User: What surface does this minibinder cover on the PTS system glucose-specific EIIA component from Bacillales?

Target: MFKKLFGKGKEVDKETSVYAPITGEYVIIEDIPDPVFAQKMMGEGFGVNPTDGEVVSPINGKVDNIFPTKHAIGLQADNELELLVHIGLDTVQLDGEGFEVLVESGDIVNVGDPLLRFDLDYIKENAKSVISPIIVTNSDNTSSIAIADDVTSVTKGETKIIDVTMN

Starting binder: MEEERRRRRRRFYIRVFMFEEISSHPDLTEEEKLAAIRKIIALFRNGDTEKAFDYFRDLFKNVKDPDKNYKRVDELIEALL

The predicted pose of the binder on its target:
Amino acid sequence: MFKKLFGKGKEVDKETSVYAPITGEYVIIEDIPDPVFAQKMMGEGFGVNPTDGEVVSPINGKVDNIFPTKHAIGLQADNELELLVHIGLDTVQLDGEGFEVLVESGDIVNVGDPLLRFDLDYIKENAKSVISPIIVTNSDNTSSIAIADDVTSVTKGETKIIDVTMN
Amino acid sequence: MEEERRRRRRRFYIRVFMFEEISSHPDLTEEEKLAAIRKIIALFRNGDTEKAFDYFRDLFKNVKDPDKNYKRVDELIEALL
Repeated sequence: MFKKLFGKGKEVDKETSVYAPITGEYVIIEDIPDPVFAQKMMGEGFGVNPTDGEVVSPINGKVDNIFPTKHAIGLQADNELELLVHIGLDTVQLDGEGFEVLVESGDIVNVGDPLLRFDLDYIKENAKSVISPIIVTNSDNTSSIAIADDVTSVTKGETKIIDVTMN
Repeated sequence: MEEERRRRRRRFYIRVFMFEEISSHPDLTEEEKLAAIRKIIALFRNGDTEKAFDYFRDLFKNVKDPDKNYKRVDELIEALL
């Protein structure tokens, strides 16, 4: 009986820190140049205007889904926080060109673990924008979401942007 | 509970795909794109998922490569099921 109560994976912390998955300039969600993201029709979050084409995990958790077009990855924390990391805007139309996925669905990841690489110059030339939204997709299951408002530059795997408490 | 959460996530990912395709639609104005997206949201909320897919496909039927767009939504759904 006591073993189940003390199992490492049995009691889940309700708090999650979300780190920048991409290095670049911080973008408040309302300034993302796509109304669907900017009007929070997909959820709360932030954007990054990237200076580098490596994407790392913003959380400790697992890879839930990799879009077949490779431009977006869904992630899940142990406490059931759900995130979407979406590279660029209008990048679904690139049909996977310029993306290299480094993980598989179901993989366990920690903050800073590589997820994918993208060709920054290619996306700048062939898509609407390189500005990349990071979205909390299940905010109805959160009791608080605190998003940094005093940030101008972010470093992948190092800059904490969101503190979430789950219900 | 876990399977219900997985199905919810899958439906969310499908909507993301739909909204991105609509956002890049070559023939719609920005106002028309938002109206289409709001309609799809309402259809999903009402449980009218099949109508949402039919409406999405209809938006692209006269676009210069319509098979690519709605074909990809079907492929995404199949991969997520």

Expert: It covers a hydrophobic patch that includes the target's Val36, Met42, Phe67 and Leu84, bordered by His71, His86 and the acidic Asp64, Glu80 and Glu82. Helix 1 of the 81-residue binder lies across it, flanked by helices 2 and 4. All structures and binding outcomes here come from computation, with no measurement behind them. Each variant is compared with the parent, the best design so far, and every swap is in the binder.

User: What do Phe12→Trp in helix 1 and Arg38→Thr in helix 2 do together?

Expert: The pair is computed to be unfavorable. Phe12 rests against the target's Met42 and Thr137, while the larger tryptophan leaves Met42 for Gly74, Glu82 and Leu84. Binder Arg8 and Arg9 lose their salt bridges to target Glu82. Position 38 makes little contact either way, so the bulky ring may be responsible, though neither swap is isolated.

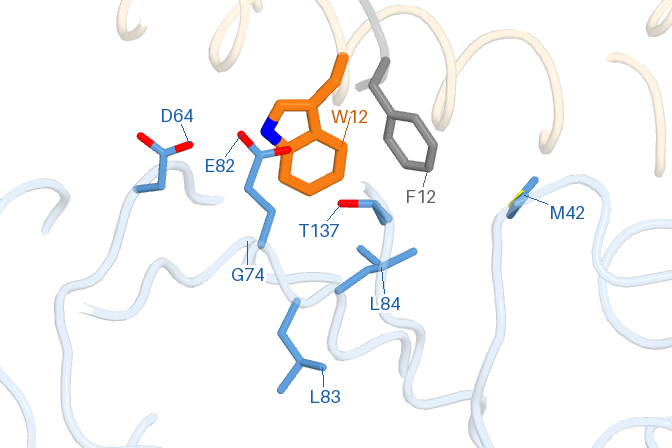
Phe12→Trp, with the old side chain gray, the new one orange and target residues, including Met42, Glu82 and Thr137, blue. Here and below, any dashes link polar atoms that lie close in one sampled model; some don't hold up in repeat predictions, and the text doesn't count them.

User: What about Arg72→Ala in helix 4?

Expert: Predicted binding is about the same, and the parent stays. Arginine forms a salt bridge with target Asp95, whereas alanine makes no lasting contact. That bridge seems to contribute little, as is common for exposed charge pairs.

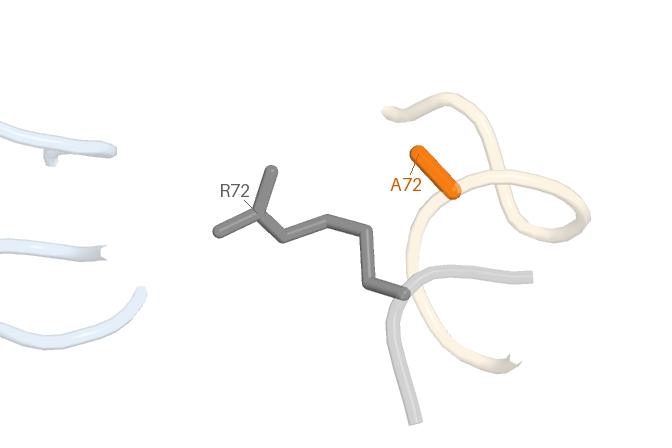
Arg72→Ala, with the old binder laid onto the new pose and no target residue near enough to draw.

User: And Tyr13→Arg in helix 1?

Expert: This variant is a far poorer predicted binder. Tyrosine hydrogen-bonds to the target's Asp64 and lies against Asn65, Phe67 and Gly74. Arginine only grazes Asn65, the binder shifts, and its Arg9 loses target Glu82. The ring and hydroxyl probably help seat the whole helix.

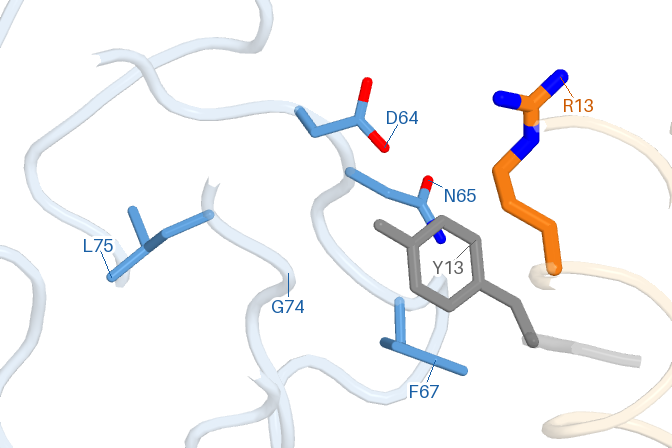
Tyr13→Arg beside target Asp64, Asn65, Phe67 and Gly74.

User: How do Arg5→Tyr and Glu21→Lys, both in helix 1, fare?

Expert: The variant is less likely to bind, by the model. Tyrosine gives up Arg5's salt bridge and only brushes target Glu80, while lysine loses Glu21's contact with target Val92. Either loss could matter.

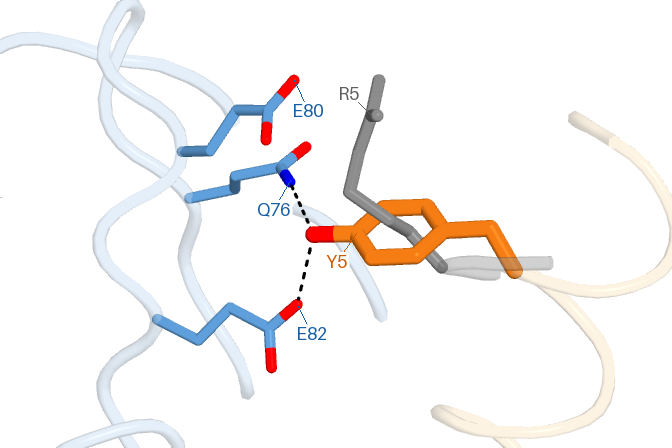
Arg5→Tyr near target Gln76, Glu80 and Glu82.

User: What happens with Glu30→Val in helix 2?

Expert: It is computed to be unfavorable. Glutamate has no stable partner on the target, and valine scarcely reaches target Pro35. Farther off, binder Phe12 loses target Met42, but the local contacts do not explain the result.

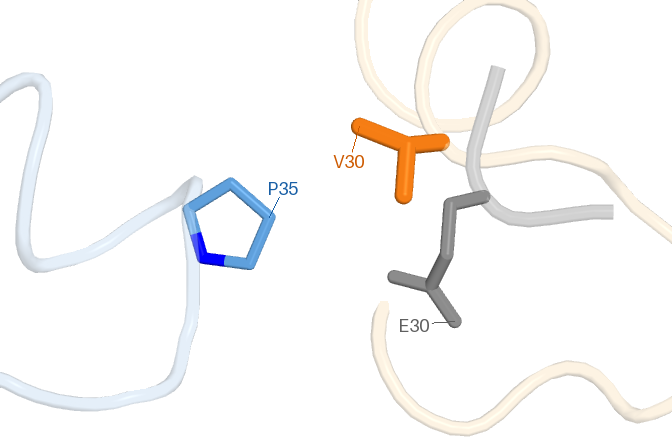
Glu30→Val next to target Pro35.

User: And Ser24→Met in helix 1?

Expert: This is a better predicted binder, and it becomes the parent. Serine's hydrogen bond to target Asp90 gives way to methionine lying along Asp90, Val92 and Gln93. Binder Arg38 also settles against target Met41. The long, flexible side chain probably covers enough surface to outweigh the lost hydrogen bond.

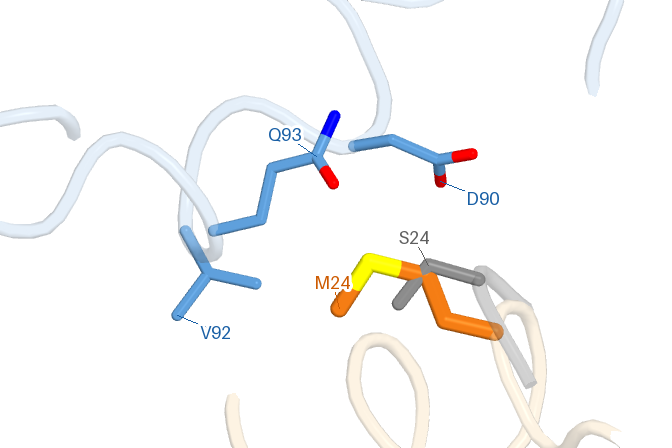
Ser24→Met with target Asp90, Val92 and Gln93.

User: What does Leu76→Met do in helix 4?

Expert: It is computed to be roughly neutral and is not kept. In this parent, leucine only skims target Pro68. Methionine makes fuller contact with it, apparently without adding much.

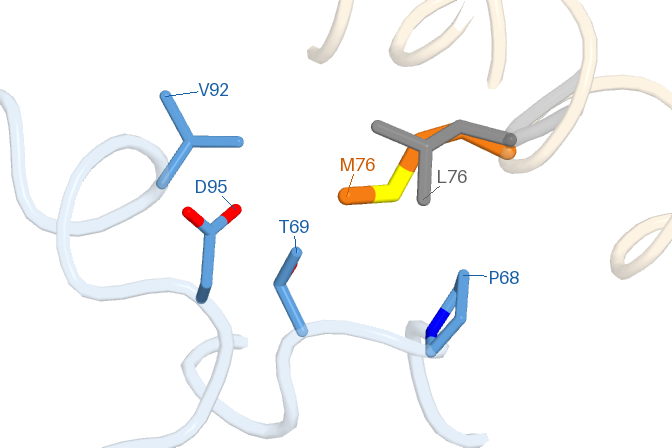
Leu76→Met near target Pro68, Thr69, Val92 and Asp95.

User: What about Arg8→Tyr with Val16→Tyr, both in helix 1?

Expert: The variant is far less likely to bind, by the model. Position 8 loses its salt bridge to target Glu82. Val16 sits among the target's Met42, Phe67 and Leu84, and tyrosine there also reaches Phe37 and hydrogen-bonds to His86. Lost charge, crowding at the center of the patch, or both could be at fault.

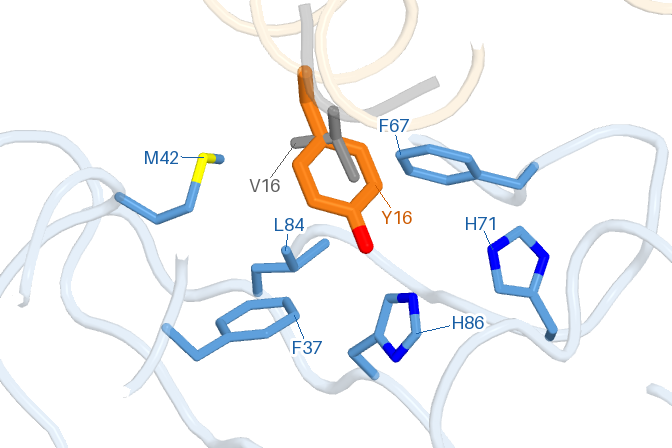
Val16→Tyr among target Phe37, Met42, Phe67, Leu84 and His86.

User: How does Phe12→Val fare?

Expert: It gives a poorer predicted binder. Valine keeps target Thr137 but falls short of Met42. Along the helix, binder Arg9 loses its bridge to target Glu82, and binder Phe17 leaves target Val92. Together with the tryptophan variant, this suggests that phenylalanine is a good size for the site.

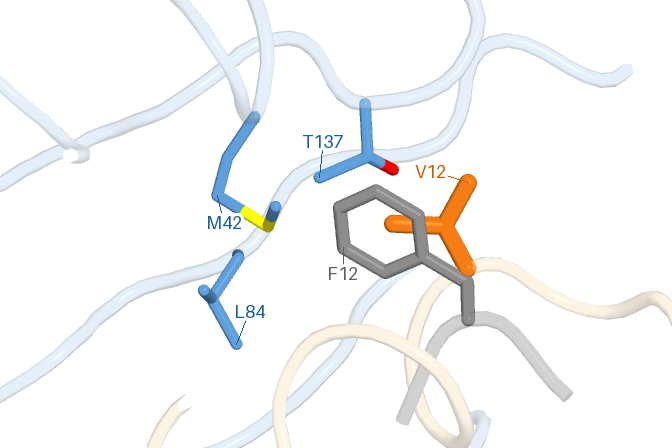
Phe12→Val with target Met42, Leu84 and Thr137.

User: And Val16→Ile?

Expert: The swap is computed to be unfavorable. Isoleucine retains the target's Phe67 and Leu84 but loses Met42, and the binder's Arg9, Phe12 and Tyr13 all lose some packing. Even an extra carbon may be enough to disturb how the helix sits.

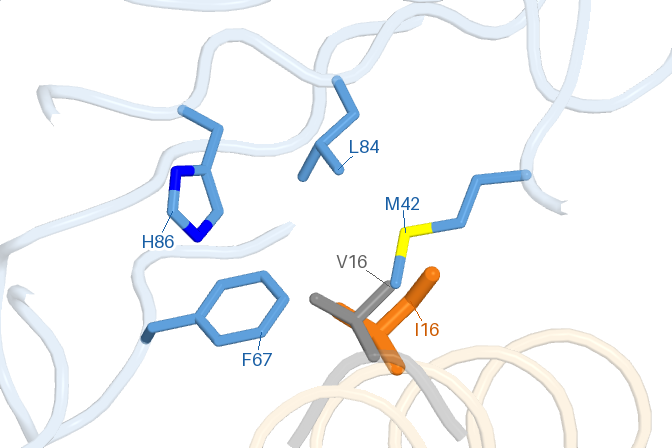
Val16→Ile amid target Met42, Phe67, Leu84 and His86.

User: What comes of Arg5→Phe?

Expert: Binding is less likely, by the model. Phenylalanine still lies against target Glu80 but cannot form arginine's salt bridge. Since the packing survives, charge is probably what counts here.

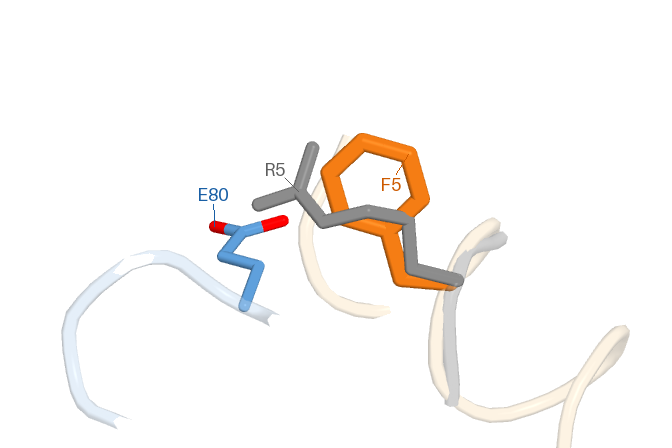
Arg5→Phe beside target Glu80.

User: And Arg5→Tyr combined with Arg8→Gln?

Expert: That makes a much poorer predicted binder. The bridges to the target's Glu80 and Glu82 vanish, tyrosine only grazes target Asn141, and glutamine finds no lasting partner. Binder Arg9 and Phe12 lose packing too. Removing this much positive charge likely spoils the match to the acidic edge, though each swap's share is unknown.

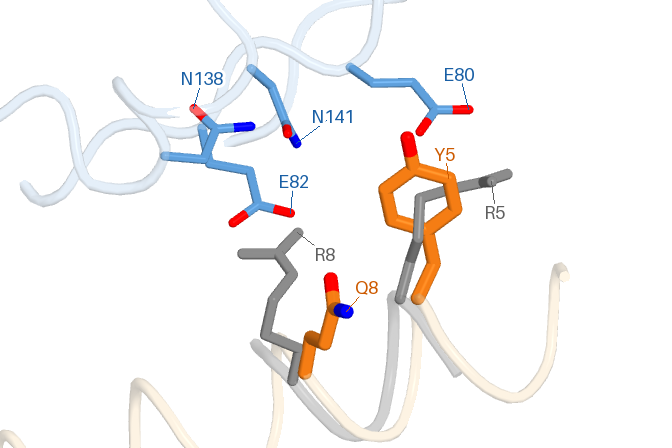
Arg5→Tyr and Arg8→Gln near target Glu80, Glu82 and Asn141.

User: What about Leu34→Gln in helix 2 with Leu80→Gln in helix 4?

Expert: Together they are computed to be unfavorable. Position 34 trades nonpolar contact with target Pro35 for a hydrogen bond to Gln39, and binder Arg38 comes away from target Met41. Position 80 has no persistent contact before or after. The cost could lie in lost packing or in the binder's own stability.

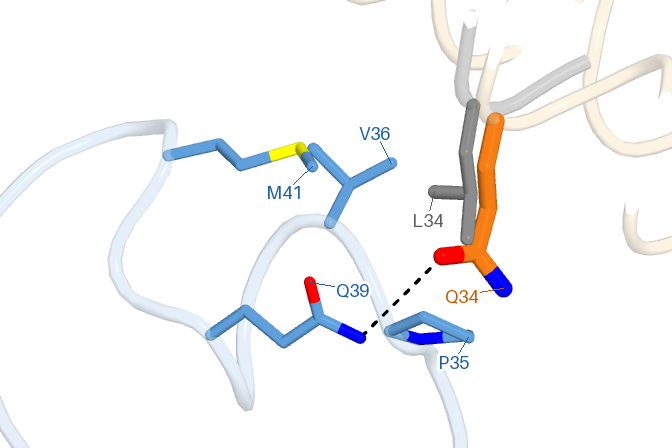
Leu34→Gln with target Pro35, Val36, Gln39 and Met41.

User: How about Leu76→Phe?

Expert: The variant is about as likely to bind as the parent, by the model, and is set aside. The ring rests on the target's Phe67 and Pro68, where leucine hardly reaches Pro68. As with methionine, added contact here brings no clear return.

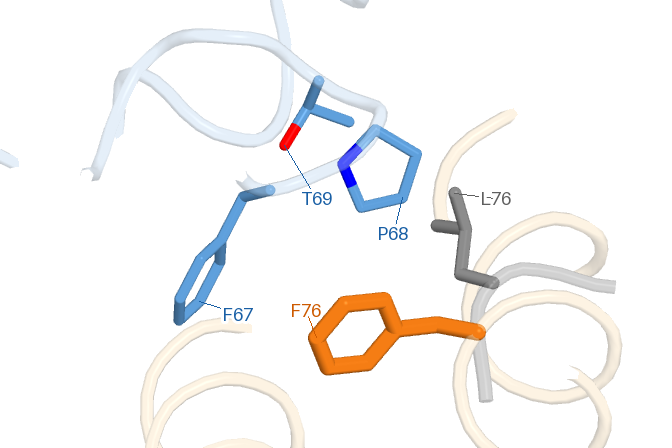
Leu76→Phe beside target Phe67, Pro68 and Thr69.

User: What does Arg38→Phe do?

Expert: It yields a poorer predicted binder. In this parent, arginine leans on the target's Met41 and hydrogen-bonds to Gln39. Phenylalanine keeps only Met41, and binder Met24 loses target Val92. The site seems to suit a long side chain with a polar tip.

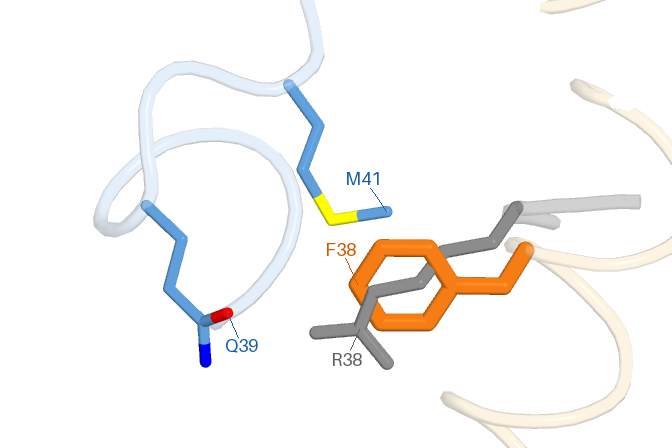
Arg38→Phe with target Gln39 and Met41.

User: And Val16→Tyr by itself?

Expert: It is computed to be strongly unfavorable. Tyrosine again adds target Phe37 and a hydrogen bond to His86 to valine's contacts, while binder Arg38 loses target Met41. This swap is therefore damaging even with binder Arg8 intact. The added contacts do not explain that, but a large ring may strain a space that fits valine.

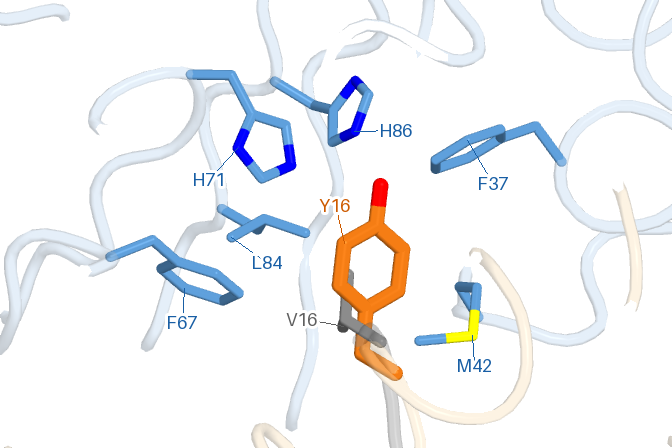
Val16→Tyr near target Phe37, Met42, Phe67, His71 and His86.

User: What happens with Ile41→Phe in helix 2?

Expert: The variant is more likely to bind, by the model, and becomes the parent. Isoleucine meets only the target's Met41, whereas phenylalanine spans Val36, Met41 and Met42. Binder Phe19 also gains target Phe37, and binder Leu80 reaches target Asn65. The ring plausibly fills spare room over this hydrophobic stretch.

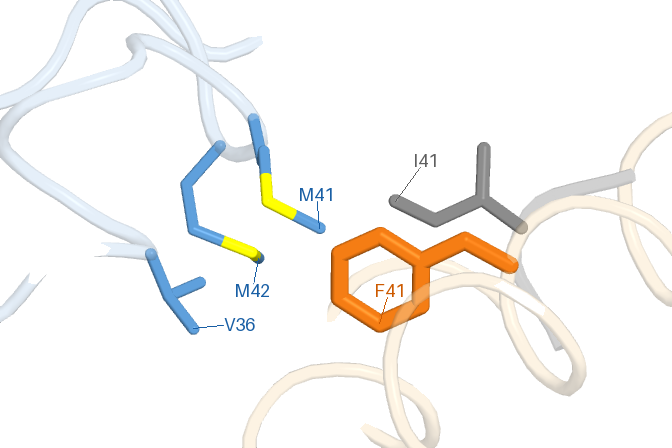
Ile41→Phe with target Val36, Met41 and Met42.

User: What about Glu20→Asp in helix 1 with Asp67→Ser in a loop?

Expert: The pair is computed to be favorable, and both swaps are kept. The shorter aspartate preserves the hydrogen bonds to the target's His71 and His86 and the contact with Val92, but no longer presses against the histidines. Binder position 67 has no stable target contact in either form, and some peripheral contacts disappear. A shorter acid may fit more comfortably, but the contacts do not settle this, and neither swap can be credited alone.

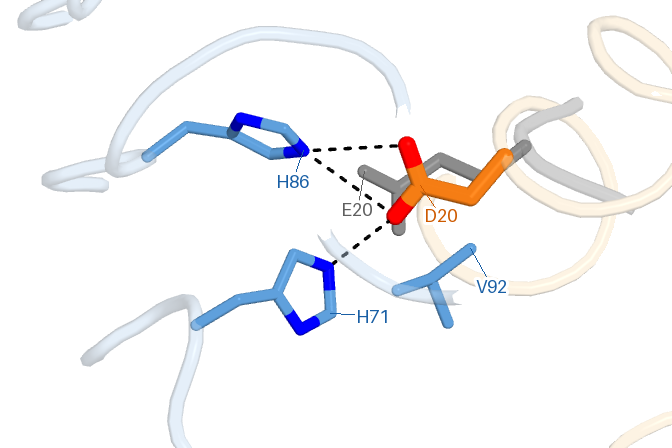
Glu20→Asp beside target His71, His86 and Val92.

User: Which design is best overall?

Expert: The one carrying Ser24→Met, Ile41→Phe, Glu20→Asp and Asp67→Ser. It is a far better predicted binder than the starting design, and its interface is modelled with confidence.

Final binder: MEEERRRRRRRFYIRVFMFDEISMHPDLTEEEKLAAIRKIFALFRNGDTEKAFDYFRDLFKNVKDPSKNYKRVDELIEALL

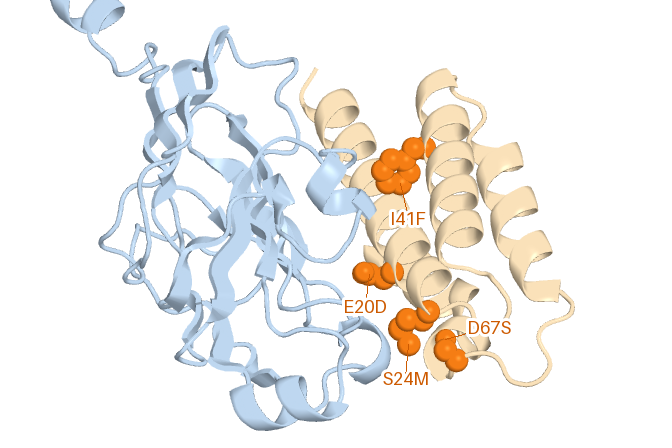
The whole final complex, with the target pale blue, the binder pale orange and side chains that differ from the start as orange spheres.

User: So what does this target want from a binder?

Expert: The predictions favor a closely fitted helix 1, with phenylalanine at binder position 12, tyrosine at 13 and a small valine at 16 over the target's Met42, Phe67 and Leu84. An acid at binder position 20, aspartate in the best design, hydrogen-bonds to target His71 and His86. Binder Arg5 and Arg9 pair with the acidic edge. The case for binder Arg8 is less clear, since it never changes alone and its bridge is absent from the final complex.

Around that core, the predictions favor methionine at binder position 24, phenylalanine at 41, arginine at 38 and possibly leucine at 34, while 72 and 76 tolerate the swaps tried. They argue against enlarging the binder's Val16, resizing Phe12, trading Tyr13's ring for a charge, or removing the positive charge that faces target Glu80.